# Mutating a minibinder against a bacterial four helix bundle protein

Target, a bacterial four helix bundle protein: MLKDLHERVPKFSKQYKYLLGEKMLGCCAECIVLINQISTERENEKRIVYVSEISINISKLLTYVRVANELHQLGKENAYFFLSEKILDILNQTENWKKFLQKR

Starting binder: SEEKKEDLKEFNELLKEAVDKLDKFIFEIEFKVKEIKKKEGADEEELEEALKALDEEGFDSVEELVEDIKKAINLLVKIDKSS

All structures and rankings here were computed, and none was measured in an experiment.

## Binder F to V at position 59, V to L at 66, E to D at 67

This mutant ranked about level with the starting binder, which remained the working design. Binder F59 had rested against target A79, Y80 and L83, whereas the smaller valine only grazed that area. The longer leucine at 66 left target L83 but reached L61, K86 and I90, and binder D67 preserved the salt bridge to target K86. Hydrophobic gains and losses may have offset each other.

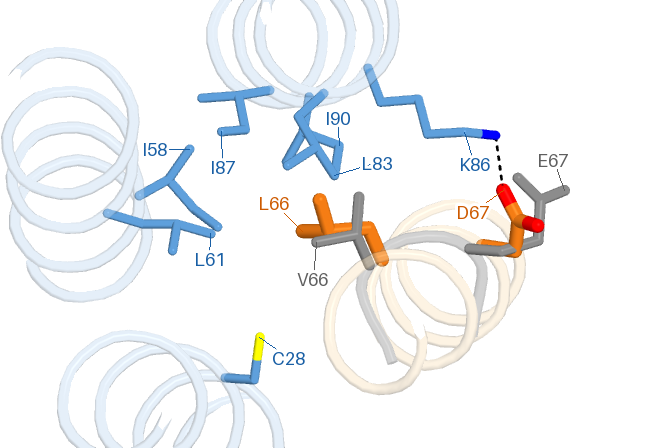
V to L at position 66 and E to D at 67 near target L61, K86, I87 and I90, with old side chains gray, new ones orange and target residues blue. Dashes in these pictures mark polar contacts in a single prediction; some don't hold up in repeat predictions, and the text doesn't count them.

## L to E at position 51, D to Q at 55, V to H at 77

The ranking hardly moved, and the mutations were set aside. Binder E51 gave up the leucine's contacts with target K14 and Q15 but hydrogen-bonded to Y18. Binder Q55 left target K17 for a hydrogen bond to Q73, while binder H77 stayed against target W97 and added N96. The new polar contacts brought no net advantage.

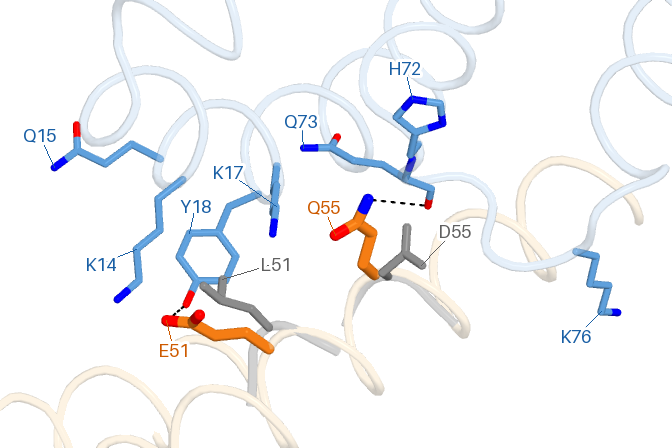
L to E at position 51 and D to Q at 55, with target K14, K17, Y18 and Q73.

## F to E at position 11, L to F at 22, E to L at 44

The mutant ranked far worse and was discarded. Binder F11 had covered target I35 and S39, but glutamate made no lasting contact. Binder F22 kept target I32 and lost A29, and position 44 engaged the target in neither form. Replacing an aromatic ring with a charge beside a hydrophobic residue was a plausible cause, though it was not tested alone.

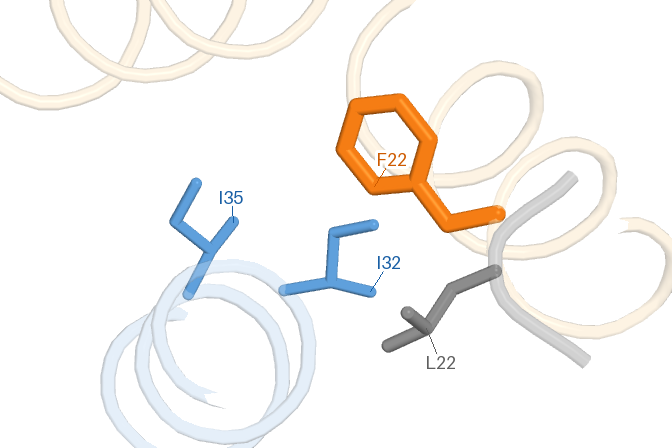
L to F at position 22 near target I32 and I35, with the old binder overlaid on the new pose.

## L to F at position 54, L to Y at 65, I to L at 69

These mutations also ranked far below the working design. Binder F54 met target Y18, as leucine had. Binder Y65 hydrogen-bonded to the backbone of target C28 and reached I32, but binder L69 lost the isoleucine's contacts with both residues. Binder A72 also came away from target I35, suggesting that the altered shapes had disturbed the fit along the second helix.

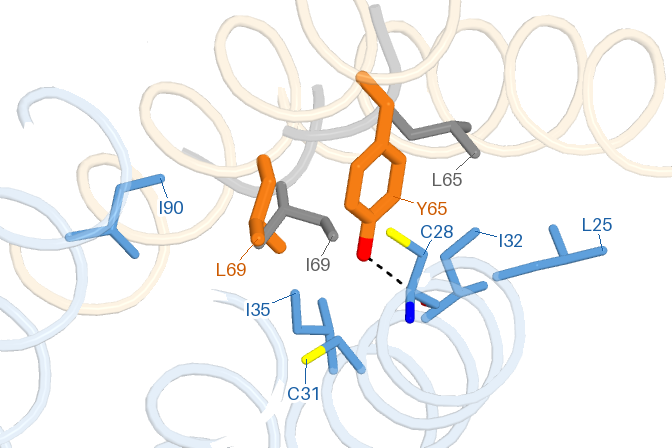
L to Y at position 65 and I to L at 69, with target C28, C31, I32 and I35.

## L to F at position 15, L to M at 22, V to F at 62

Compared with the working design, this mutant ranked far worse. Yet every new side chain reached further: binder F15 added target I32, binder M22 added target L25 and C28, and binder F62 added target L61 and L83. Binder V66 did lose target I87. The extra bulk may have crowded a surface that smaller residues already fitted.

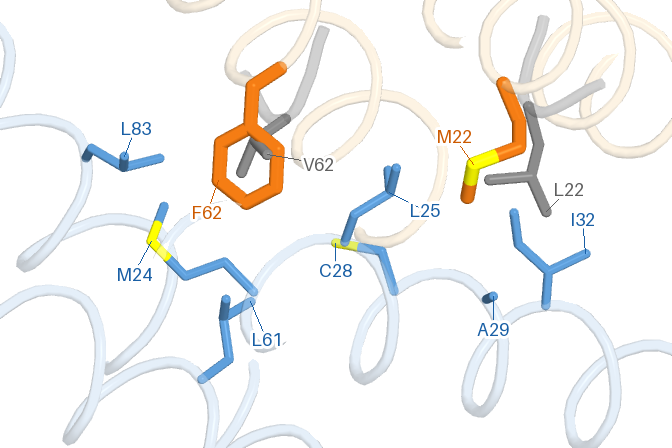
L to M at position 22 and V to F at 62, with target M24, L25, C28, L61 and L83.

## L to I at position 54, V to I at 62, L to Y at 65

The result ranked worse, so the working design stood. Binder I54 lost the leucine's contact with target Y18. Binder I62 retained target M24, L25 and C28 and added L83, while binder Y65 lay against target L25 and C28. Enlargement at 62 or 65 had again accompanied a decline, consistent with limited room around target C28.

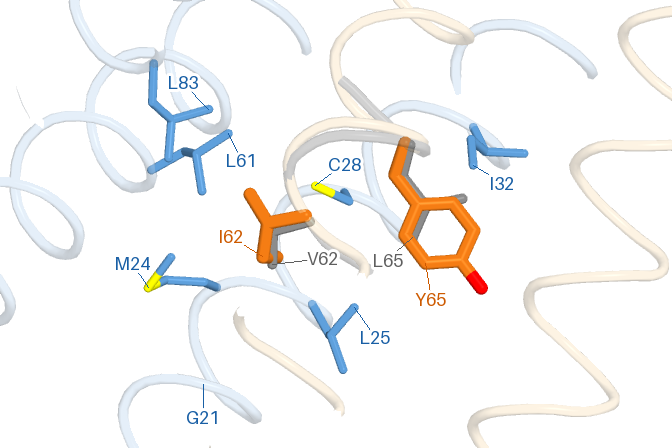
V to I at position 62 and L to Y at 65, with target M24, L25, C28 and L83.

## K to M at position 37, K to S at 52, D to F at 55

This mutant ranked better and became the working design. Binder D55 had touched only target K17, whereas phenylalanine extended across G21, M24, Q73 and L74 as well. Glycine leaves room for a ring, and methionine and leucine offer it a nonpolar surface. Binder S52 merely brushed target K17, and position 37 stayed clear of the target. F55 was therefore the likeliest contributor, although the mutations were not separated.

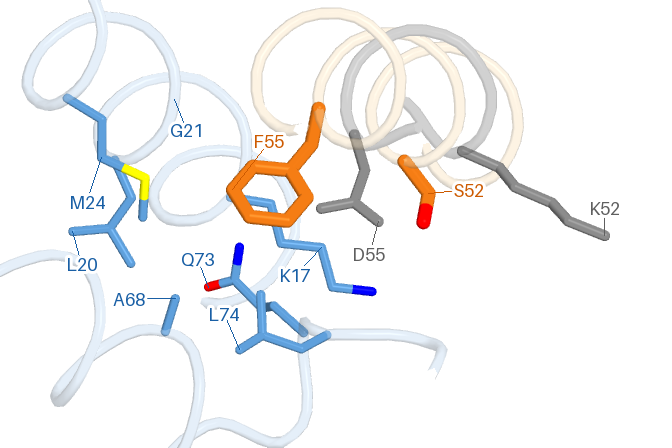
K to S at position 52 and D to F at 55, with target K17, G21, M24, Q73 and L74.

## E to Y at position 44, L to Y at 76, D to Y at 80

The triple tyrosine mutant ranked far worse and could not be placed reliably on the target. In the working design, binder E44 had formed salt bridges with target K11 and K14, and binder L76 had nestled against target I38 and W97. Binder D80 had paired with target R47 and hydrogen-bonded to W97. Lost charge pairing or excess bulk could each have been responsible.

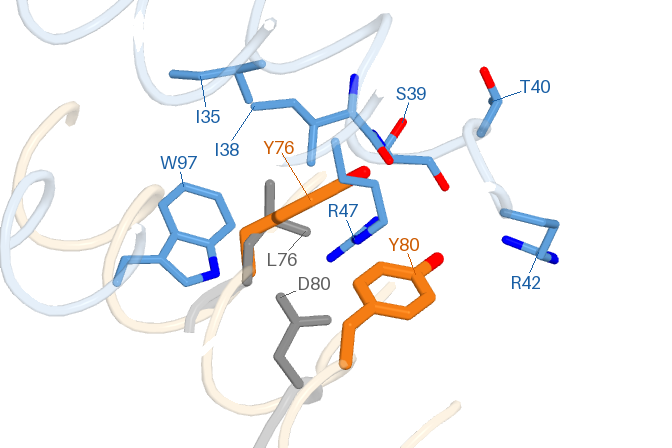
L to Y at position 76 and D to Y at 80, overlaid on the earlier pose near target I38, R47 and W97.

## L to I at position 15, E to D at 44, F to L at 59

The mutant ranked much the same as the working design and was not kept. Binder I15 only skimmed target I35 and N36, and binder D44 kept the salt bridge to target K14 but not K11. Binder L59 retained target L74 while losing M24, A79 and L83, another sign that the ring at 59 was dispensable.

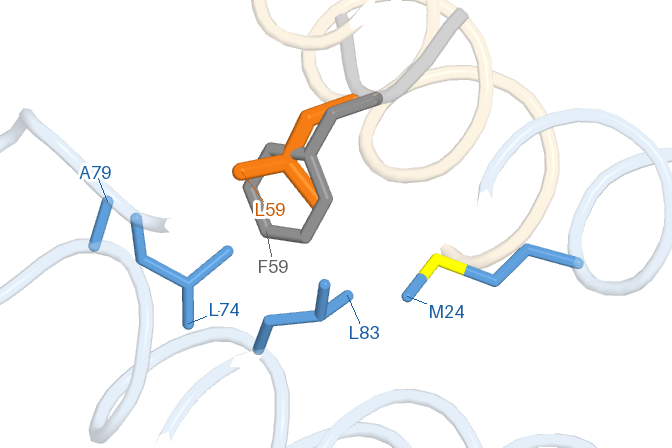
F to L at position 59, with target M24, L74, A79 and L83.

## V to Y at position 33, E to D at 44, E to D at 48

This combination ranked better, and all its mutations entered the working design. Binder Y33 lay against target Y18, as valine had, perhaps offering it a broader surface. Binder D44 touched target K14 without the former salt bridges, and binder D48 kept a salt bridge to target K17. Elsewhere, binder F55 gained target A68, while binder L54 lost target Y18. These contacts did not clearly explain the improvement.

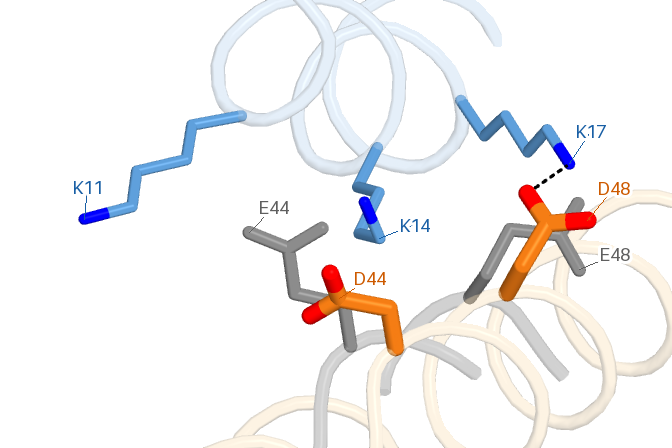
E to D at positions 44 and 48, with target K11, K14 and K17.

## A to L at position 18, F to L at 55, E to T at 67

No clear change in rank followed, and the working design was retained. Binder L55 touched only target K17 and L20, abandoning most of the ring's patch. However, binder L18 met target I32 more fully than alanine had. Binder T67 replaced the salt bridge to target K86 with a hydrogen bond, and binder E63 took over the charge pairing. Either these gains compensated or the ring mattered less than its contacts implied.

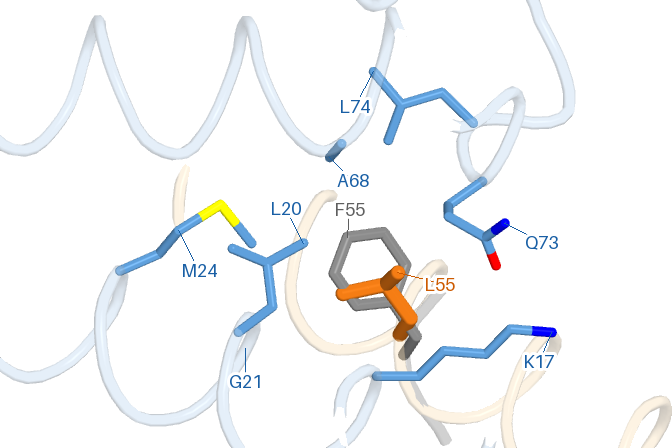
F to L at position 55, with target K17, L20, G21, M24 and L74.

## L to F at position 22, Y to F at 33, L to M at 51

This mutant ranked alongside the working design and did not replace it. Binder F22 traded target I32 for L25, and binder M51 kept target K14 but lost K17. Binder F33 stayed against target Y18, so the tyrosine hydroxyl seemed unnecessary. The tolerance of F22 here pointed further toward position 11 as the cause of the earlier decline.

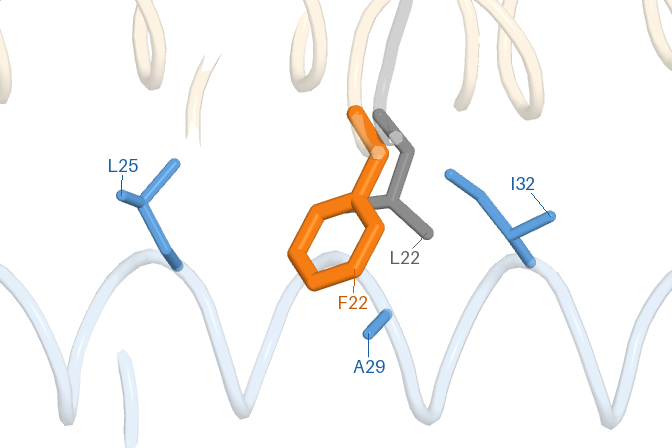
L to F at position 22, with target L25, A29 and I32.

## E to T at position 30, K to M at 70, D to R at 80

The mutant ranked far worse, with no dependable binding arrangement predicted. Binder E30 had only grazed target Y18, but binder K70 and D80 had formed salt bridges with target D89 and R47, respectively. Methionine removed one charge, and arginine reversed the other, which would be expected to repel target R47.

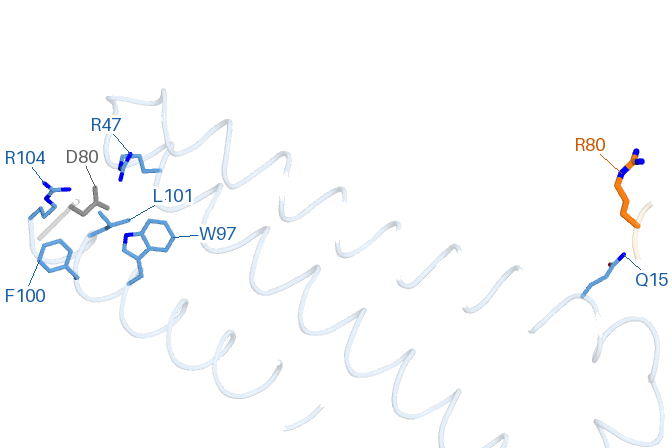
D to R at position 80, overlaid on the earlier pose near target R47, W97 and R104.

## I to E at position 29, D to E at 48, I to V at 73

The ranking was essentially unchanged, and the mutations were dropped. Binder E29 made only faint contact with target Y18, where isoleucine had rested, and binder E48 lost the salt bridge to target K17. Binder V73 still met target I35 and W97 and added Q93, so a smaller hydrophobic residue apparently sufficed there.

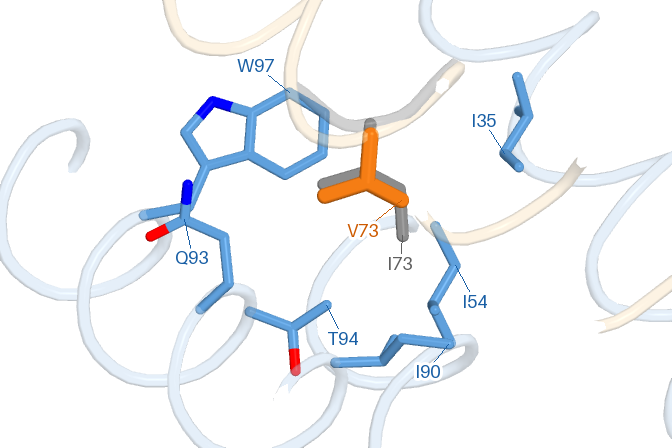
I to V at position 73, with target I35, Q93 and W97.

## M to H at position 37, V to W at 62, I to E at 73

This set ranked far worse, and its position on the target was left uncertain. Binder M37 had made no consistent contact, but binder V62 had fitted among target M24, L25, C28 and L61, where tryptophan was probably too large. Glutamate at 73 would also have brought a charge against the largely nonpolar target I35 and W97.

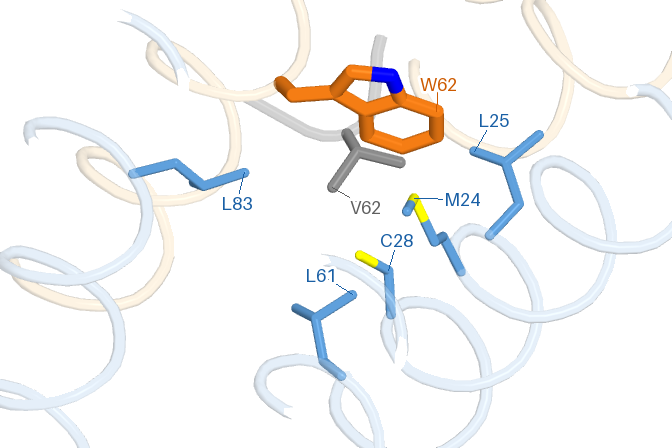
V to W at position 62, overlaid on the earlier pose near target M24, L25, C28 and L61.

## I to V at position 29, E to A at 56, F to V at 59

The mutant ranked about the same, leaving the working design in place. Binder V29 maintained contact with target Y18, and binder A56 lost only glancing contacts with the target loop at Q73 to G75. Binder V59 kept just target L74 from the ring's broad patch, again without evident cost.

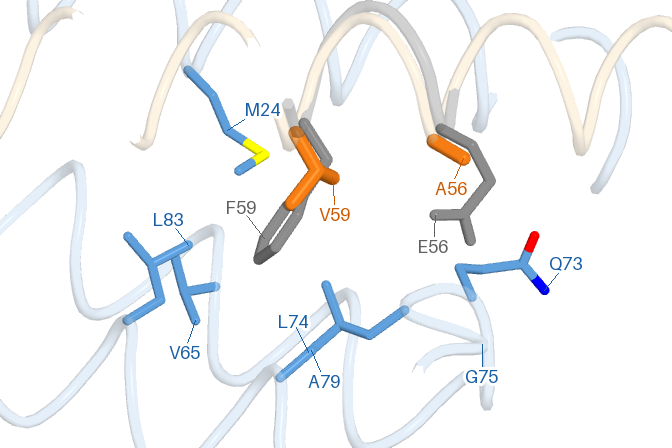
E to A at position 56 and F to V at 59, with target M24, L74, A79 and L83.

## The final design and the target's preferences

The best design ranked far better than the start and had a confidently predicted interface. It carried V to Y at position 33, K to M at 37, E to D at 44 and 48, K to S at 52 and D to F at 55.

Final binder: SEEKKEDLKEFNELLKEAVDKLDKFIFEIEFKYKEIMKKEGADDEELDEALSALFEEGFDSVEELVEDIKKAINLLVKIDKSS

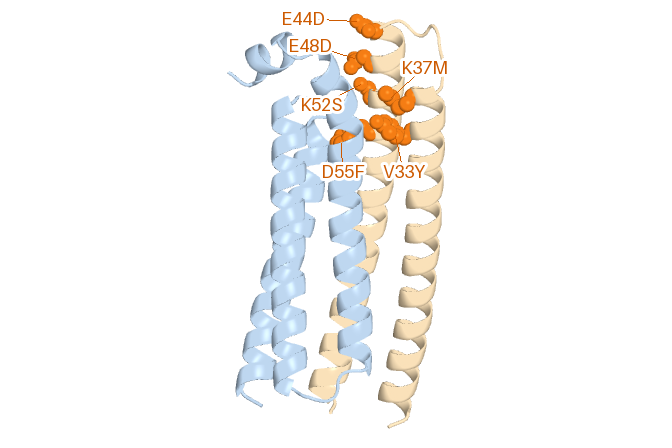
The final complex, with the target pale blue, the binder pale orange and the mutated side chains as orange spheres.

The predictions favored compact hydrophobic residues along the binder's second helix: V62, L65 and I69 around target C28, and I73 or V73 with L76 beside target W97. They also favored keeping binder F11 over target I35, and binder K70 and D80 opposite target D89 and R47. Improvements came with aromatic residues at binder 55, over target G21 and M24, and at 33, beside target Y18, although neither was isolated and leucine was tolerated at 55. Binder positions 29, 51, 59 and 67 appeared permissive.

Because mutations came in groups, the warnings remain inferences. The predictions disfavored larger side chains at binder 62, 65 and 76, a charge at 11 or 73, and loss of the charge pairs at 70 and 80.